Biochemist: The target is a PTS EIIA type-2 domain-containing protein from candidate-phyla bacteria.

Target sequence: MIENYLKGRFKNHLRSREKRQAVKELFETTDQPPPVLQRIYAREREFPTGIGCGVAIPRYLGKEVKEATLSLGLSRGGIEFGTLDRKPVKIIWLLIFPEHERKKYTEILVRLIRLANTEEFRSQVLNVASVEELVELIKDLDR

Starting minibinder: SKEEEKKAKKEREKVLKAIEKIYKEVKKILPKEDRKLFTKQFKKAMKEAKKATTVEEVRAAFEDFMENVRFLGFRASIYQ

Modelled complex:
Amino acid sequence: MIENYLKGRFKNHLRSREKRQAVKELFETTDQPPPVLQRIYAREREFPTGIGCGVAIPRYLGKEVKEATLSLGLSRGGIEFGTLDRKPVKIIWLLIFPEHERKKYTEILVRLIRLANTEEFRSQVLNVASVEELVELIKDLDR
Amino acid sequence: SKEEEKKAKKEREKVLKAIEKIYKEVKKILPKEDRKLFTKQFKKAMKEAKKATTVEEVRAAFEDFMENVRFLGFRASIYQ
């Protein structure tokens, strides 16, 4: 399910060390309209998505989005997201959906939060060498 | 139509009550900084639900609020 979105949108080694640049780097894995990036920044400012345990899920749901995308980026050194647990973020999802697909958007978001709560996922995803290994890990752990 | 407006009004009343109940219950378990954020999101959700003119818009306001509840609930569990 989630794994079907990630071919071509997996950054195993994010280059960016800063929150906004990391989100931009992930945005560049998509063909989303350029103004959507500013919407993502605005949404993240309104509600920061560093949810703890090194995971963040920047997202946008809007009418100007025509095709749903989900991207994943990994930063093993961590990126400061201003989380309350003060842990740097190492696992960053980017979730961008058209508004008419709100039901699917919510389903995927709930699954991403569950993966974030899964210690085995958090530890093992940092060791994947390829998108193929990532897909297999997600299939094993996304129930 | 009058029937569509009646359905939206009924759904709005249900959603407003649900948001208020969930807000009161969840706020108690949040760290202080998340409480401030949650209160802002609660007020936004109430405003959007009050402005909504269709059942679908009313339900969207509720789902936006529940998204925030899910994020904040997970963060609160880490601080426990």

Structural biologist: All structures here are predicted, and every verdict on binding is computed from them rather than measured.

Biochemist: What happens when the binder's third helix takes glutamate 67 to histidine and phenylalanine 71 to tyrosine?

Structural biologist: Glu67 forms salt bridges with the target's Arg43 and Arg59 and hydrogen-bonds to Tyr105. Phe71 nestles among target residues including Phe47, Ile51 and Leu109. The variant scores far below the start and cannot be placed reliably. Lost charge pairing or a hydroxyl in greasy surroundings could be responsible.

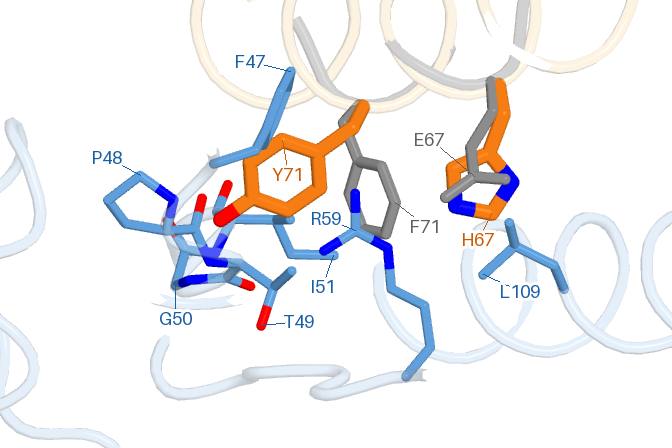
Tyr71 and His67 overlaid on the earlier pose near target Phe47, Ile51 and Arg59, with old side chains gray, new ones orange and target residues blue. Only one of the repeated predictions is pictured each time, with dashes for its possible hydrogen bonds; the text goes by what most predictions agree on, which may be fewer bonds.

Biochemist: And leucine 37 to lysine, in the second helix?

Structural biologist: Leu37 rests against Phe47 in a target loop. Predicted binding is much weaker, with no dependable pose. A charged side chain probably makes a poor cover for that aromatic ring.

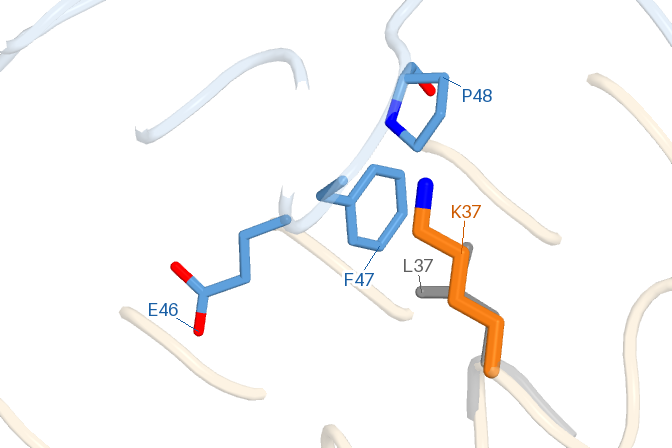
Leucine 37 to lysine, overlaid on the earlier pose beside target Phe47.

Biochemist: What about tyrosine 79 to glutamate, near the binder's end?

Structural biologist: Tyr79 lies against the target's Leu84 and Asp85 and hydrogen-bonds to their backbone. This variant scores below the start. Glu79 only grazes target Cys53, although binder Phe71 gains contact with target Ile113. A carboxylate likely suits neither greasy Leu84 nor acidic Asp85.

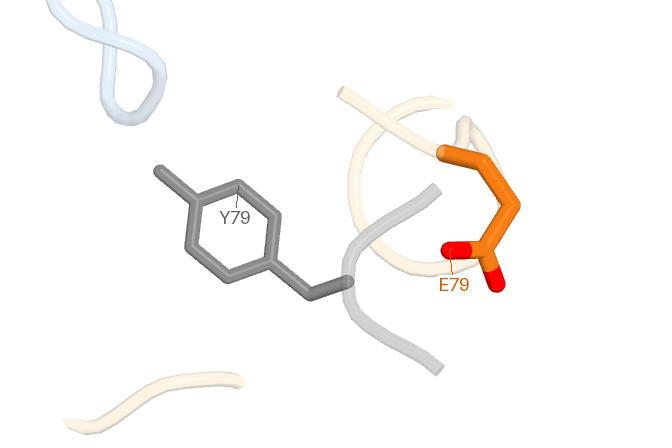
Tyrosine 79 to glutamate, with the old binder overlaid on the new pose and no target residue close enough to draw.

Biochemist: How does arginine 70 to asparagine fare?

Structural biologist: Arg70 just brushes Thr106, Val110 and Ile113 on a target helix. The variant scores about level with the start, which remains the best design so far. Asn70 makes no lasting contact, suggesting that those glancing touches contribute little here.

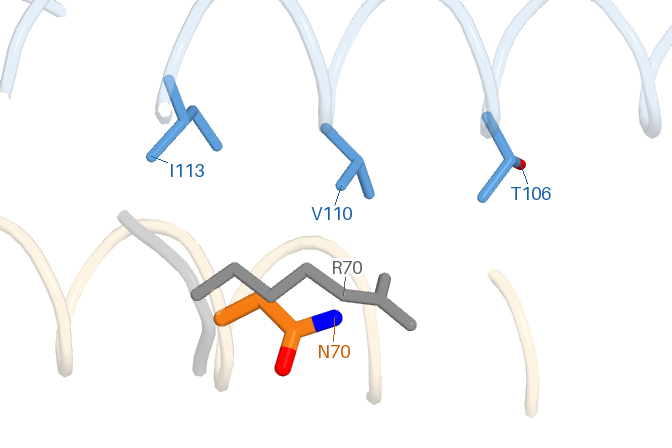
Arginine 70 to asparagine, with target Thr106, Val110 and Ile113.

Biochemist: What does asparagine 68 to tyrosine do?

Structural biologist: Asn68 sits against the target's Phe47. The variant is predicted to bind far more weakly, and its placement is uncertain. There may be too little room for another ring beside Phe47.

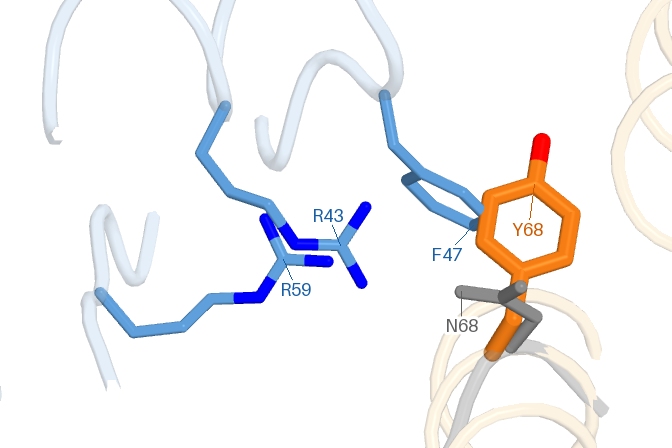
Asparagine 68 to tyrosine, overlaid on the earlier pose near target Arg43, Phe47 and Arg59.

Biochemist: And phenylalanine 71 to threonine?

Structural biologist: The ring touches the target's Phe47, Thr49, Ile51, Ile57, Arg59 and Leu109. The edit scores far below the start, leaving no trustworthy pose. Threonine is presumably too small and polar for this largely hydrophobic pocket.

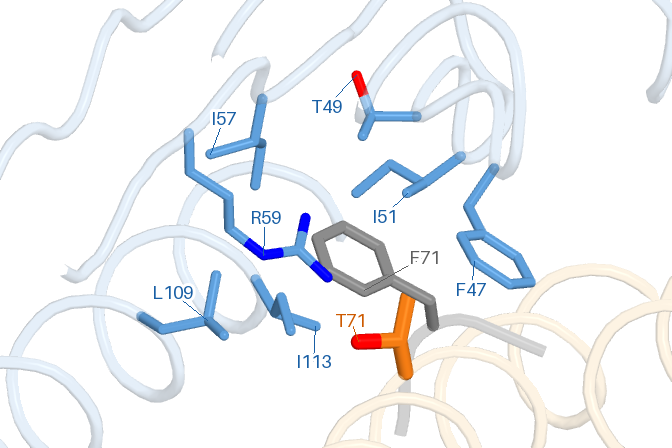
Phenylalanine 71 to threonine, among target Phe47, Ile51, Ile57 and Leu109.

Biochemist: Suppose glutamate 67 to asparagine comes with arginine 70 to alanine?

Structural biologist: Glu67 pairs with the target's Arg43 and Arg59, while Arg70 skims the helix around target Val110. Predicted binding is much weaker, without a settled pose. I suspect the missing salt bridges, but the pair doesn't separate the causes.

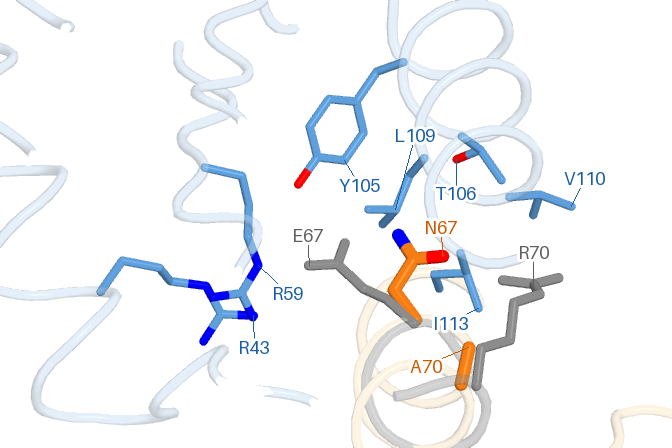
Asn67 and Ala70 overlaid on the earlier pose near target Arg43, Arg59 and Val110.

Biochemist: What about tyrosine 79 to leucine?

Structural biologist: That replaces the residue hydrogen-bonded to the backbone of target Leu84 and Asp85. The variant is predicted to bind much more tightly and becomes the best design so far. Leu79 still lies against both residues, without the hydrogen bonds. Since glutamate fares poorly here, a compact hydrophobic fit seems to matter more than polar bonding.

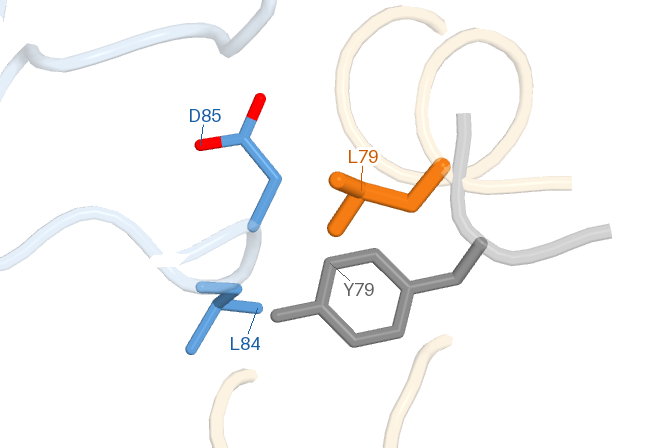
Tyrosine 79 to leucine, beside target Leu84 and Asp85.

Biochemist: With Leu79 in place, what does glutamate 67 to asparagine do alone?

Structural biologist: Besides its salt bridges, Glu67 contacts the target's Tyr105 and Leu109. The variant scores far below the best design so far, with no credible pose. Shorter and neutral, asparagine probably cannot satisfy the target's Arg43 and Arg59.

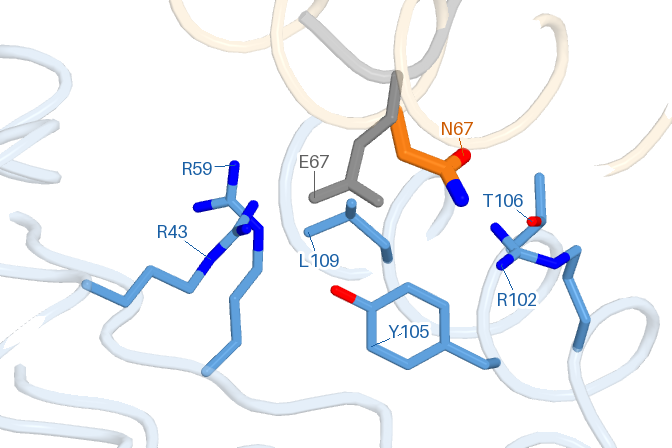
Glutamate 67 to asparagine, overlaid on the earlier pose near target Arg43, Arg59 and Tyr105.

Biochemist: And glutamate 63 to serine, a helical turn away?

Structural biologist: Glu63 leans on the target's Arg102. This one is predicted to bind more weakly. Ser63 makes only faint contact with target Arg102 and Thr106, so lost reach or lost negative charge may explain it.

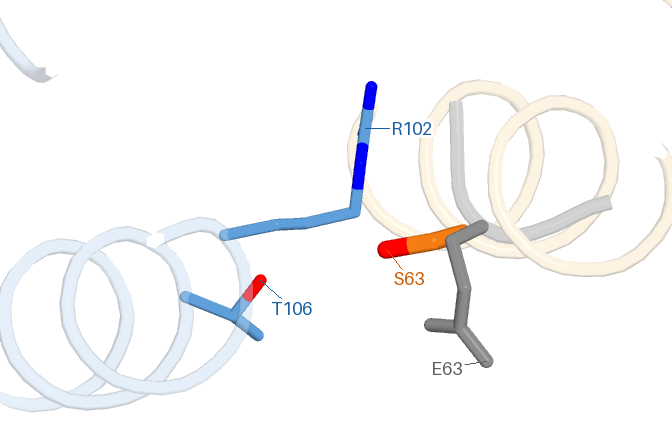
Glutamate 63 to serine, with target Arg102 and Thr106.

Biochemist: How about glutamate 33 to lysine, in the second helix?

Structural biologist: Glu33 touches the target's Leu84. The variant scores far below the best design so far. Lys33 touches Leu84 too, so the contacts don't explain the drop.

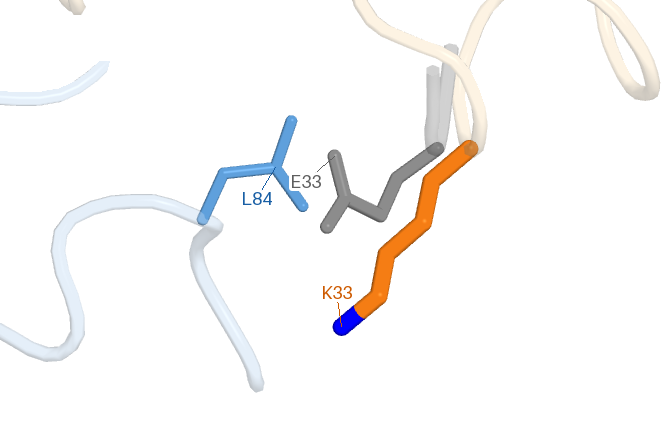
Glutamate 33 to lysine, beside target Leu84.

Biochemist: What comes of glutamate 63 to aspartate with arginine 75 to proline?

Structural biologist: Glu63 meets target Arg102, while Arg75 hydrogen-bonds to the backbone of target Pro48 and Gly50 and rests on Ile51. Binding is predicted to be far weaker, and the pose is unreliable. Proline cannot make those bonds and tends to break helices, making it the likelier cause, though neither edit appears alone.

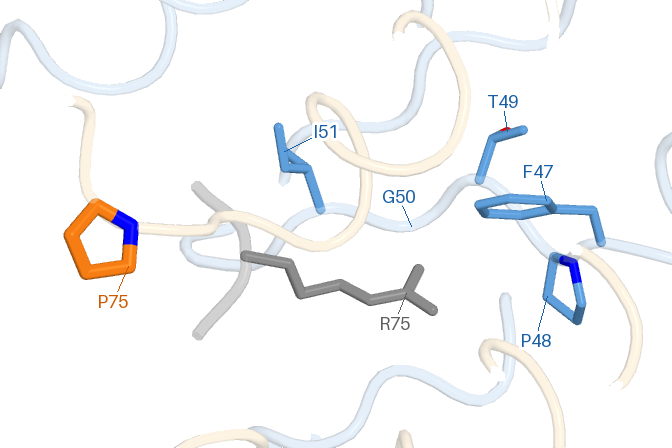
Arginine 75 to proline, overlaid on the earlier pose by target Pro48, Gly50 and Ile51.

Biochemist: And phenylalanine 71 to isoleucine?

Structural biologist: Phe71 now contacts the target's Phe47, Thr49, Ile51, Ile57, Arg59 and Ile113. The variant scores above the best design so far and replaces it. Ile71 keeps Phe47, Ile51 and Ile113. Binder Glu67 and Phe74 gain packing against target Arg59 and Ala116 respectively, while binder Arg75 loses its bond to target Pro48. Isoleucine branches like threonine but is larger and nonpolar, so the pocket apparently needs hydrophobic bulk, though not necessarily a ring.

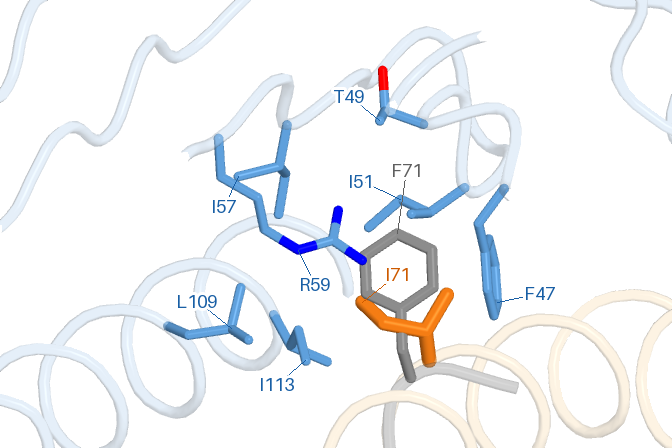
Phenylalanine 71 to isoleucine, among target Phe47, Ile51 and Ile113.

Biochemist: Keeping Ile71, what about glutamate 11 to alanine with glutamate 67 to asparagine?

Structural biologist: Glu11, in the first helix, has no lasting target contact, whereas Glu67 still bridges target Arg43 and Arg59. The pair scores far below the best design so far and cannot be positioned with confidence. Asn67 could account for that, given its earlier result alone.

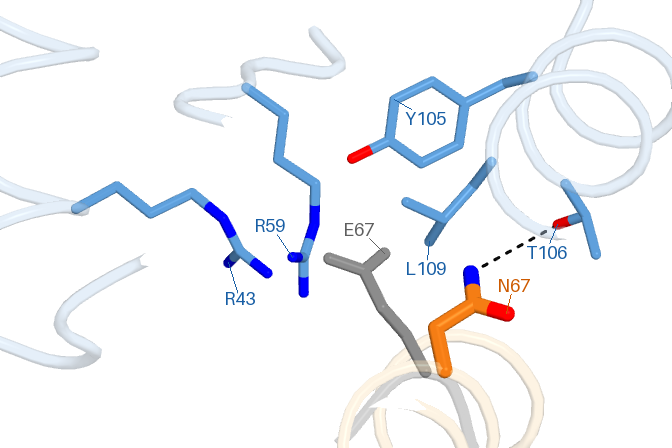
Glutamate 67 to asparagine, with target Arg43, Arg59 and Tyr105.

Biochemist: And glutamate 63 to serine with isoleucine 78 to valine?

Structural biologist: Glu63 lies along target Arg102, and Ile78 against Gly52 and Cys53 in a target loop. The variant is predicted to bind more tightly, so both edits carry forward. Ser63 hydrogen-bonds to Arg102, Val78 contacts target Cys53 and Asp85, and binder Arg70 settles against target Val110. The helix may seat slightly differently. Ser63 alone scores lower in the earlier background, but Val78 never appears alone, so neither gets sole credit.

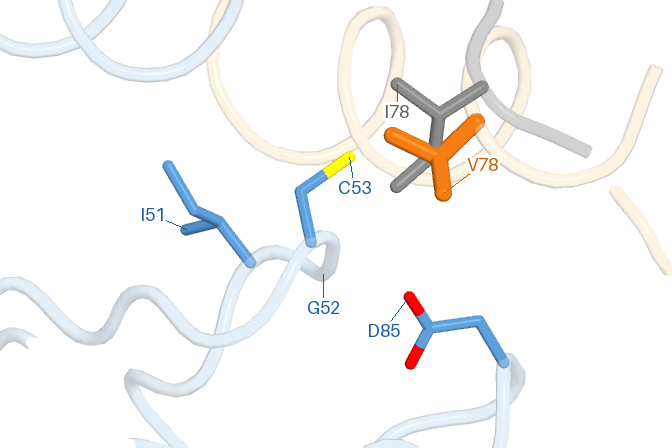
Isoleucine 78 to valine, near target Gly52, Cys53 and Asp85.

Biochemist: What about lysine 10 to alanine with arginine 70 to alanine?

Structural biologist: Lys10 makes no consistent target contact, and Arg70 now rests on target Val110. The variant scores far below the best design so far. Neither alanine engages the target. Arg70 may matter more now than when asparagine replaces it harmlessly, but Ala10 could also affect the binder's fold.

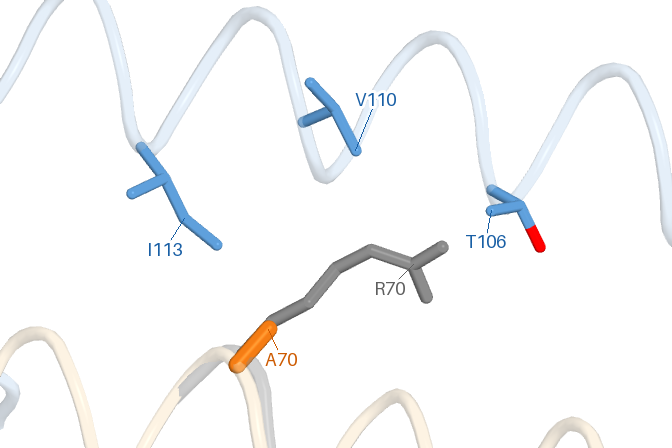
Arginine 70 to alanine, with target Thr106, Val110 and Ile113.

Biochemist: And glutamate 67 to asparagine alone, in this background?

Structural biologist: Glu67 retains its salt bridges to target Arg43 and Arg59 and its hydrogen bond to Tyr105. Predicted binding is again much weaker, with no convincing pose. The gains elsewhere apparently cannot replace that charged anchor.

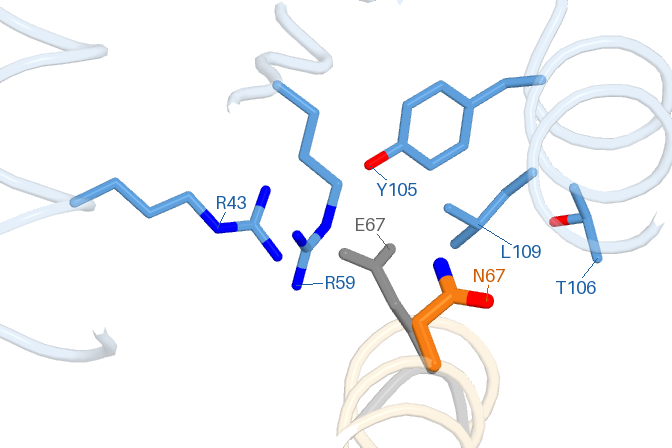
Glutamate 67 to asparagine, overlaid on the earlier pose beside target Arg43, Arg59 and Tyr105.

Biochemist: Which design comes out best overall?

Structural biologist: The one carrying Ser63, Ile71, Val78 and Leu79. It scores far above the start, with a confidently predicted interface.

Final sequence: SKEEEKKAKKEREKVLKAIEKIYKEVKKILPKEDRKLFTKQFKKAMKEAKKATTVEEVRAAFSDFMENVRILGFRASVLQ

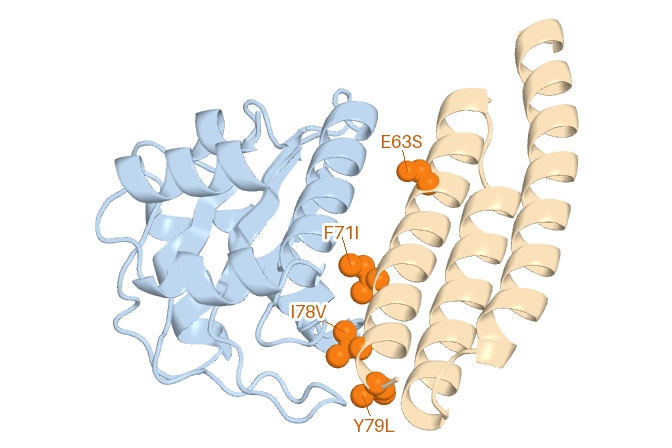
The final complex, with the target pale blue, the binder pale orange and side chains that differ from the start as orange spheres.

Biochemist: So what does this target want from a binder?

Structural biologist: The predictions favor an acidic anchor, Glu67, facing the target's Arg43, Arg59 and Tyr105, beside a hydrophobic center. There, binder Ile71 meets target Phe47, Ile51 and Ile113, while binder Leu37 and the small Asn68 also flank Phe47. Toward the helix's end, they favor compact nonpolar side chains: Leu79 against target Leu84 and Asp85 and, less certainly, Val78 against Cys53.

The modelled interface also uses binder Phe74 against target Ile113 and Ala116, binder Arg75 against the backbone of target Pro48 and Gly50, and binder Ser63 and Asp64 against target Arg102, though these contributions are not isolated and serine's value seems to depend on context.

The predictions disfavor neutralizing binder position 67, lysine at 33 or 37, a bulky ring at 68, a small polar residue at 71 and an acid at 79. Proline at 75 and alanine at 70 also look risky, although both appear only alongside other edits.